Designing a minibinder against a tardigrade gamma-glutamylcyclotransferase

The target is a gamma-glutamylcyclotransferase family protein from the tardigrade Hypsibius exemplaris. Its binding site joins an acidic, largely helical patch to loops rich in proline.

The target sequence, possibly one domain of the protein: MGRHLVFVYGTLKAGEPNHEEFLQPPHDAVFIGKGATVERFPLVIASRYNIPFVLDAVGQGNRVQGEVYEVDDNTLADLDELEEHPEYYERRQTRIELFNPSATVLECGMYFLHGFHEKLLTLPRYDNYSSAGAHGLPYRLRDDRVPDPLHPYSTIDDVKKDIV

The starting binder, 81 residues long: DEKFIEKILHYLKRFRRALFQFQFVKSRGKEMLTSLYIEFIEMASSGSITEELIEEFRDEFRKLKKKLKKDIKKIKKKQEQ

The predicted pose of the binder on its target:
């Protein structure tokens, strides 16, 4: 049984739509602290579902704020399934500076969108995500995404270069 | 106990969500997911399910779902050619 540090910046943060399902019991997840990425990345809200994405474009955008959790192997596997790693997001070790205590830097797994359409780089860039934020782009819950009976084998993807 | 029941309900919700997502897909993989879900309900409702069995159902469901997603991509790619 391994223990893993993960950094979450979007819908997995406390008070966000996916947090309770994946980072609360029965999952073995322990909150470590809030912090930000040491490097800058573009955090955008994109797709028809208004999903927060950190784009794999280091040095652009902002230091992304979020939360660090320590999780077991089963929880990490469920996070990888949710994020469709490695096919959709790539989880990579990323330096995270904790806000308290200040200057503490941890190496954490973080999910990056790769292979994204270049137009995403023109979207507004955030340092902190809230599904209820002033951006006016409410997140569409996974349970509210209705499949199309006329196209049962289609996957609609607004953000990936190779699909769109 | 209450935590055990919550664990059952948690995975029941996740399994049901996947079947809803793929409800119009016609494939062997979809049939296998459906059969696994029905087996989970039967064992949970009869009281036969254990923590170890929940973990086995979770792992097998994850495996089948991943394979189904790969099969869907292959079908979609073939239809586009």
């Amino acid at each position: 049984m391994g223990r893993h540090l993960v950094f979450v910046y979007g819908t997995l943060k406390a008070g966000e739509p996916n947090h309770e399902e994946f980072l609360q019991p029965p999952h073995d997840a322990v909150f470590i602290g809030k912090g930000a990425t040491v490097e800058r990345f573009p955090l955008v809200i994109a797709s028809r579902y208004n999903i927060p994405f950190v784009l794999d474009a280091v040095g652009q955008g902002n230091r992304v704020q979020g939360e660090v959790y320590e999780v077991d192997d089963n929880t990490l596997a469920d996070l990888d399934e949710l994020e469709e790693h490695p096919e959709y997001y790539e989880r990579r070790q990323t330096r995270i500076e904790l806000f308290n205590p200040s200057a503490t830097v941890l190496e954490c797994g973080m999910y990056f969108l790769h292979g994204f359409h270049e137009k995403l780089l023109t979207l507004p860039r955030y340092d902190n995500y809230s599904s209820a934020g002033a951006h006016g782009l409410p997140y569409r819950l996974r349970d509210d995404r209705v499949p199309d009976p006329l196209h049962p084998y289609s996957t609609i993807d607004d953000v990936k270069k190779d699909i769109v | 106990d209450e935590k055990f029941i919550e664990k059952i309900l948690h995975y029941l919700k996740r399994f049901r969500r996947a079947l809803f997502q793929f409800q119009f897909v016609k494939s062997r993989g979809k049939e296998m997911l459906t059969s696994l879900y029905i087996e989970f309900i039967e064992m949970a409702s009869s009281g036969s399910i254990t923590e170890e069995l929940i973990e086995e159902f979770r792992d097998e469901f994850r495996k089948l779902k991943k394979k189904l997603k790969k099969d869907i991509k292959k079908i979609k790619k073939k239809q586009e050619q």

The target's acidic patch includes Glu21, Asp78, Glu81 and Glu84, and faces the binder's first and third helices. The first helix also meets the target's Pro26, while a binder loop lies along the stretch from Pro147 to Tyr153. All structures and outcomes here come from a structural model, so they are plausible predictions that no experiment has checked. Each trial is compared with the parent sequence, the best design up to that point.

Trial 1 combines R62V and K77R in the binder's third helix. Arg62 rests against the target's Ala77 and Glu81 and forms salt bridges with Asp78 and Glu81, while Lys77 has no stable contact. The calculation favors the pair, which enters the parent sequence. Val62 keeps touching Glu81, Arg77 stays clear of the target, and the binder's Arg58 picks up a salt bridge to Asp78. Perhaps Arg62 is dispensable with another arginine nearby, though neither mutation is tested alone.

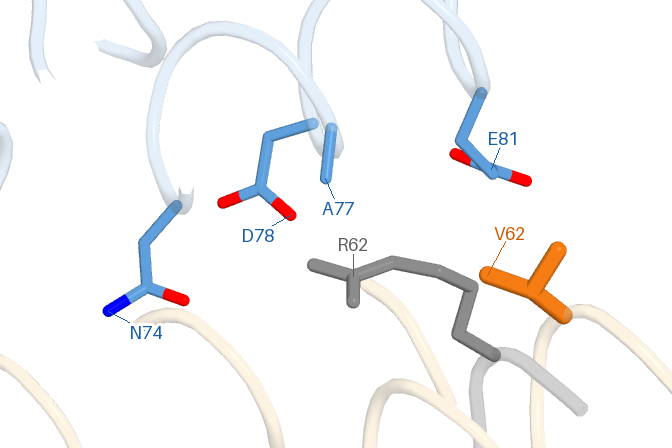
R62V beside the target's Asn74, Ala77, Asp78 and Glu81, with the old side chain in gray, the new one in orange and target residues in blue. Throughout, dashed lines are the polar contacts of just the one model drawn; the text goes by what most predictions agree on, which may be fewer bonds.

Trial 2 makes V25D in the binder's loop, where Val25 lies against the target's Tyr153. The variant underperforms badly in silico and is dropped. The model cannot place it on the target with confidence. Aspartate is costly to shield from water, so it is probably a poor substitute for a greasy side chain against an aromatic ring.

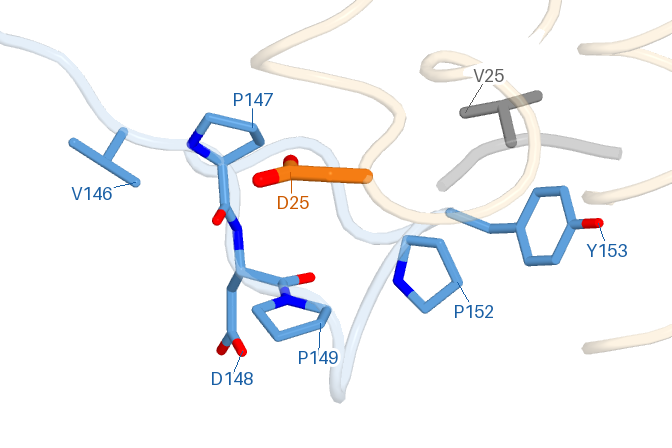
V25D laid onto the parent's pose, with the target's Val146 to Pro149, Pro152 and Tyr153.

Trial 3 pairs E6D with K7I in the first helix. Glu6 grazes the target's Pro25 and Pro26, and Lys7 leans on Pro26. These mutations are expected to hurt considerably, and the parent sequence stands. Both new residues touch Pro26, so lost contact there is not the explanation. Aspartate's weaker taste for helices or the removal of a positive charge could contribute.

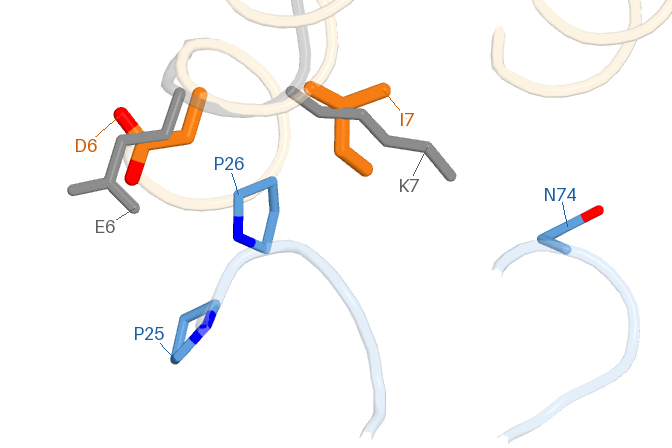
K7I and E6D near the target's Pro25, Pro26 and Asn74.

Trial 4 tries K3Y and F24M. The binder's Lys3 just brushes the target's Pro26, while Phe24 covers Pro147, Asp148 and Pro149. The calculation disfavors the combination, and neither is kept. Tyr3 reaches Pro25 and Pro26, but Met24 finds no lasting contact, and the binder's Lys26 loses its backbone hydrogen bond to Tyr153. Aromatic rings stack well on prolines, which makes the missing phenylalanine a reasonable suspect.

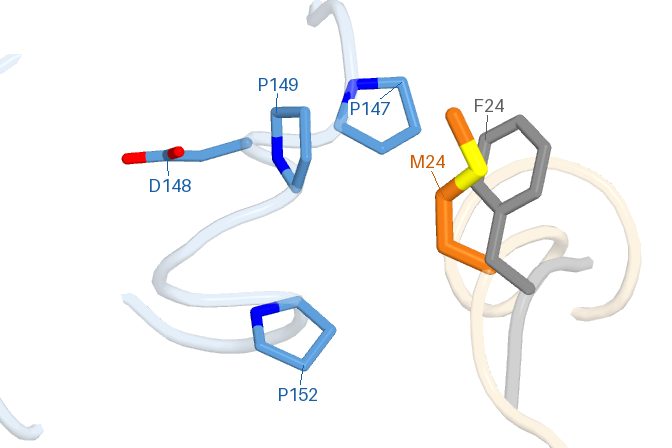
F24M beside the target's Pro147, Asp148, Pro149 and Pro152.

Trial 5 makes R77L, at a binder position with no regular partner on the target. The prediction is about unchanged, so Arg77 stays. Leucine makes no stable contact either, suggesting that this position matters little to the interface.

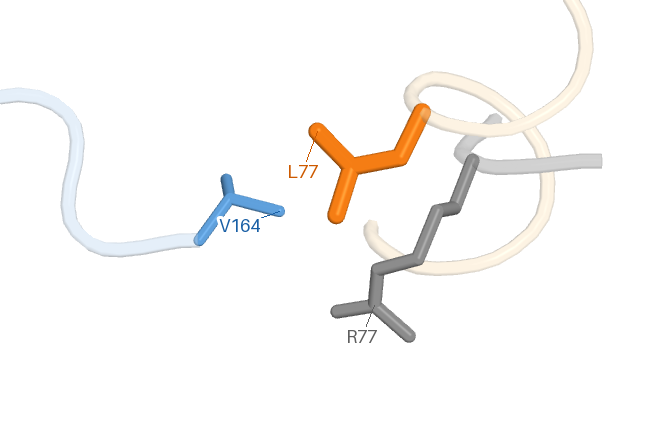
R77L with the target's Val164.

In trial 6, the mutations are K3A and K69E. Lys3 is at the fringe of the target's Pro26, and Lys69, in the third helix, forms a salt bridge with Glu84. The result is strongly disfavored and set aside. Ala3 still skims Pro26, but Glu69 puts a negative charge beside Glu84. Turning attraction into repulsion is the likelier cause, although both mutations remove a positive charge.

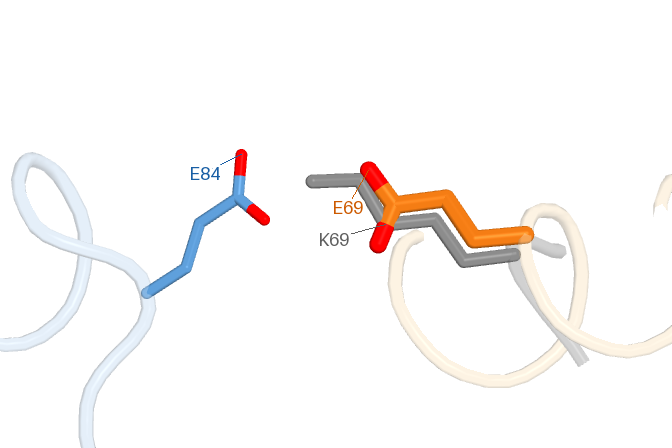
K69E next to the target's Glu84.

Trial 7 changes the binder's Lys7, which rests on the target's Pro26, with the single mutation K7F. It underperforms by a wide margin in silico and is discarded. Phe7 touches both Pro26 and His27, yet the binder's Val25 and Lys26 lose their hold on Tyr153. The ring may disturb how the binder sits. Since the isoleucine variant also fares poorly, lysine's charge or flexibility may matter here.

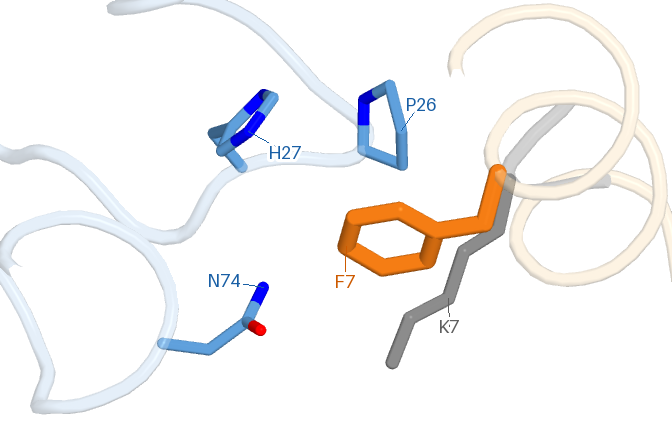
K7F near the target's Pro26, His27 and Asn74.

Trial 8 swaps two positive residues with R14K and K69R. In the first helix, Arg14 lies against the target's Phe22 and Asp78 and forms salt bridges with Asp78 and Glu81. Lys69 pairs with Glu84. The swaps are expected to hurt a great deal and are not adopted. The salt bridges survive, but Lys14 lacks arginine's packing, and the binder's Tyr11 loses its hydrogen bond to Asp78. Charge alone appears insufficient.

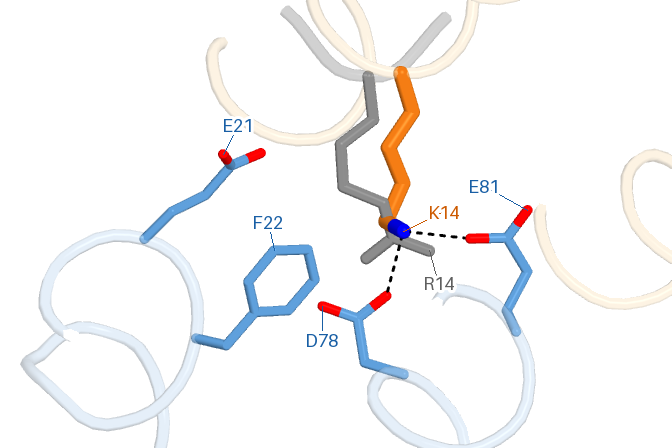
R14K among the target's Glu21, Phe22, Asp78 and Glu81.

Trial 9 tests R14K alone, replacing the same arginine at the target's Phe22, Asp78 and Glu81. The calculation disfavors it, less severely than the pair, and Arg14 remains. Lys14 again keeps the salt bridges without the packing, and the binder's Tyr11 and Arg58 both let go of Asp78. Arginine's broad, flat tip probably fits this spot better. The comparison also suggests that K69R adds a cost of its own.

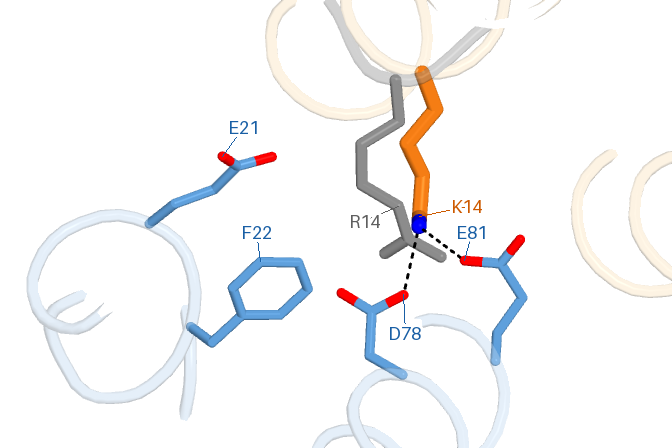
R14K as a single mutation, with the target's Glu21, Phe22, Asp78 and Glu81.

Trial 10 makes K76G near the end of the third helix, where Lys76 now only grazes the target's Tyr153 and Thr155. This variant outperforms in silico and becomes the parent sequence. Gly76 is equally marginal as a contact, but the binder's Glu80 gains a hydrogen bond to Thr155, and Glu6 settles against Pro26. Glycine usually weakens a helix, but here removing the side chain may let the helix end approach the target.

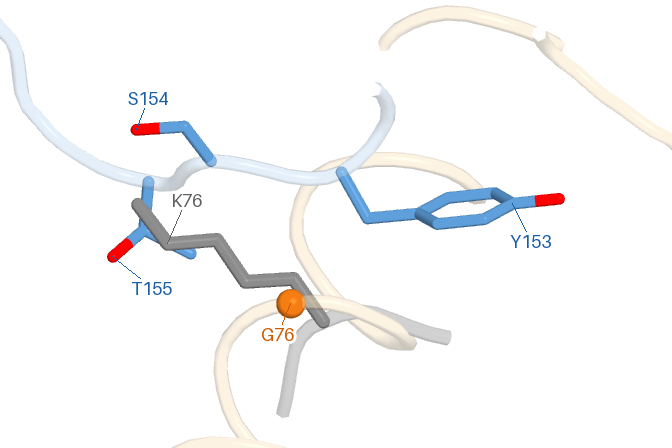
K76G beside the target's Tyr153, Ser154 and Thr155.

Trial 11 brings together R14M and K73I. Arg14 engages the target's Phe22, Asp78 and Glu81, whereas Lys73 hardly reaches Thr155. The calculation heavily disfavors them, leaving the parent sequence as it is. Met14 touches only Glu81, Ile73 meets the target's Ile163, and the binder's Glu80 loses its bond to Thr155. A neutral residue cannot form arginine's salt bridges, which plausibly explains part of the decline.

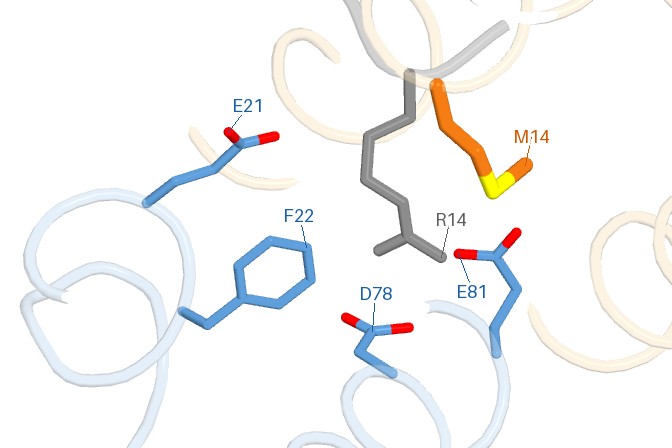
R14M among the target's Glu21, Phe22, Asp78 and Glu81.

Trial 12 makes R58T and Q79M in the third helix. Arg58 has a hydrogen bond to the target's Asn74 and a salt bridge to Asp78, while Gln79 has only a glancing contact with Tyr153. The variant falls far below its parent in silico and is abandoned. No reliable binding arrangement emerges. Threonine has neither arginine's reach nor its charge, so R58T is the more obvious suspect, though it is not isolated.

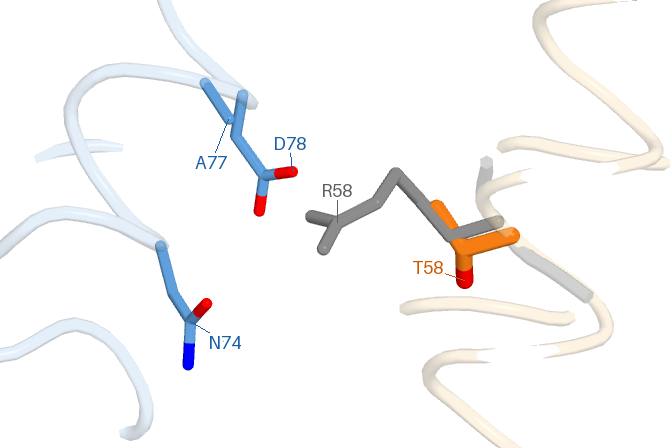
R58T with the target's Asn74, Ala77 and Asp78.

Trial 13 introduces E6Q and H10F in the first helix. Glu6 sits on the target's Pro26, and His10 against Glu21 and His27. Together they are expected to help, and both join the parent sequence. Gln6 stays on Pro26, while Phe10 keeps histidine's partners and adds Phe22 and Asp78. The binder's Arg14 gives up Asp78 but retains Phe22 and Glu81. Fuller packing by the ring and one less negative charge facing an acidic target could both contribute.

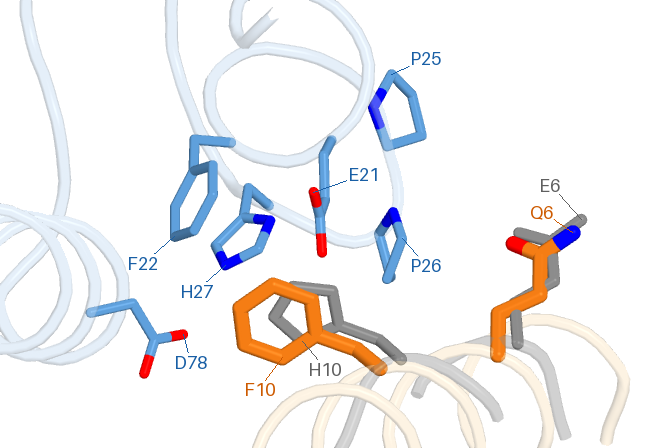
H10F and E6Q with the target's Glu21, Phe22, Pro25, Pro26, His27 and Asp78.

Trial 14 combines K69R and K73I. Lys69 lies along the target's Glu84 and forms a salt bridge with it, and Lys73 is at the edge of Thr155. The pair is sharply disfavored and not retained. Neither new residue holds a contact, and the binder shifts, pulling its Gln23 off Pro147 and its Val25 off Tyr153. Both mutations have appeared in other poorly scoring pairs, so either may be responsible.

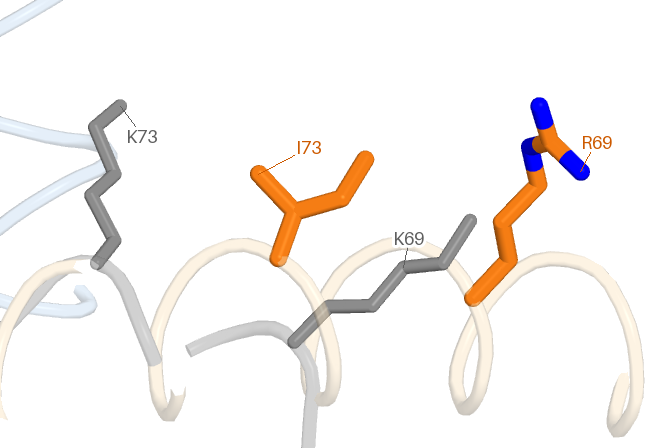
K69R and K73I with the old binder laid onto the new pose, and no target residue near enough to draw.

Trial 15 tries F24M and G76Q. The binder's Phe24 now rests on the target's Pro147, Pro149 and Pro152, and Gly76 skims Tyr153 and Thr155. The variant underperforms in silico, so both mutations are left out. Met24 misses Pro149, and although Gln76 reaches Tyr153 and Ser154, the binder's Glu80 loses its bond to Thr155. This fits a preference for a ring at 24 and open space at 76, without separating the two.

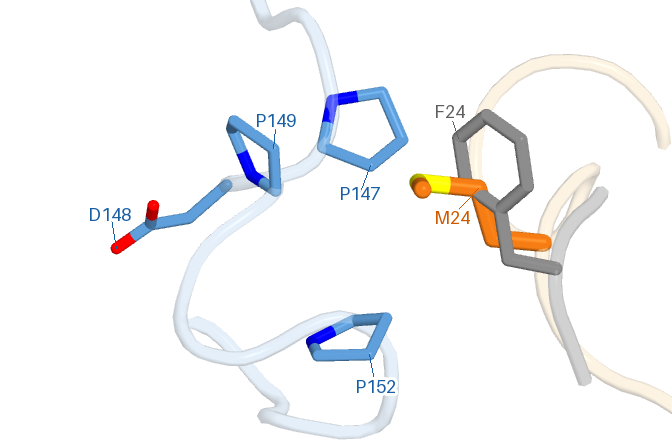
F24M against the target's Pro147, Asp148, Pro149 and Pro152.

The best design overall comes from trial 13 and carries E6Q, H10F, R62V, K76G and K77R. The calculation favors it far above the start and is confident in its predicted interface.

Its sequence: DEKFIQKILFYLKRFRRALFQFQFVKSRGKEMLTSLYIEFIEMASSGSITEELIEEFRDEFVKLKKKLKKDIKKIGRKQEQ

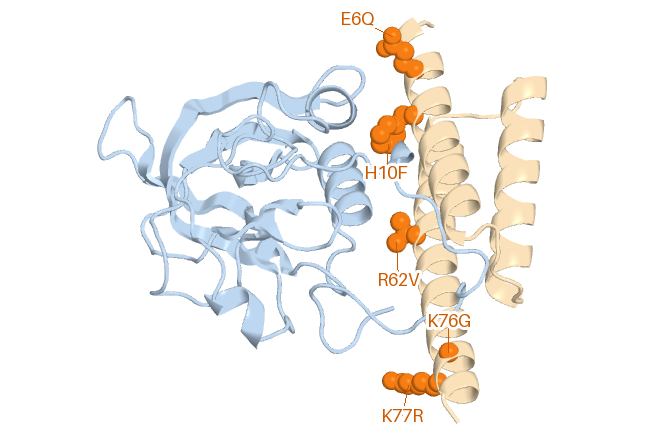
The final complex, with the target in pale blue, the binder in pale orange and the changed side chains as orange spheres.

At the target's acidic patch, the predictions favor long, positive side chains on the binder: Arg14 at Glu81 and Phe22, Arg58 at Asn74, and Lys69 at Glu84. The untested Arg17, Lys65 and Lys66 add further salt bridges. Arginine and lysine do not appear interchangeable at 14 or 69, while position 62 can do without its charge.

Elsewhere, the predictions favor hydrophobic packing, with the binder's Phe24 on the target's prolines, Val25 on Tyr153 alongside Ile72 and Ile75, and Phe10, paired with Gln6, against Phe22 and His27. They also favor glycine at 76, with Glu80 reaching Thr155, and seem indifferent to the change at 77. They argue against acidic residues at binder positions 25 and 69, bulky hydrophobic replacements for Lys7, and mutations that loosen the loop's hold on the target's Tyr153.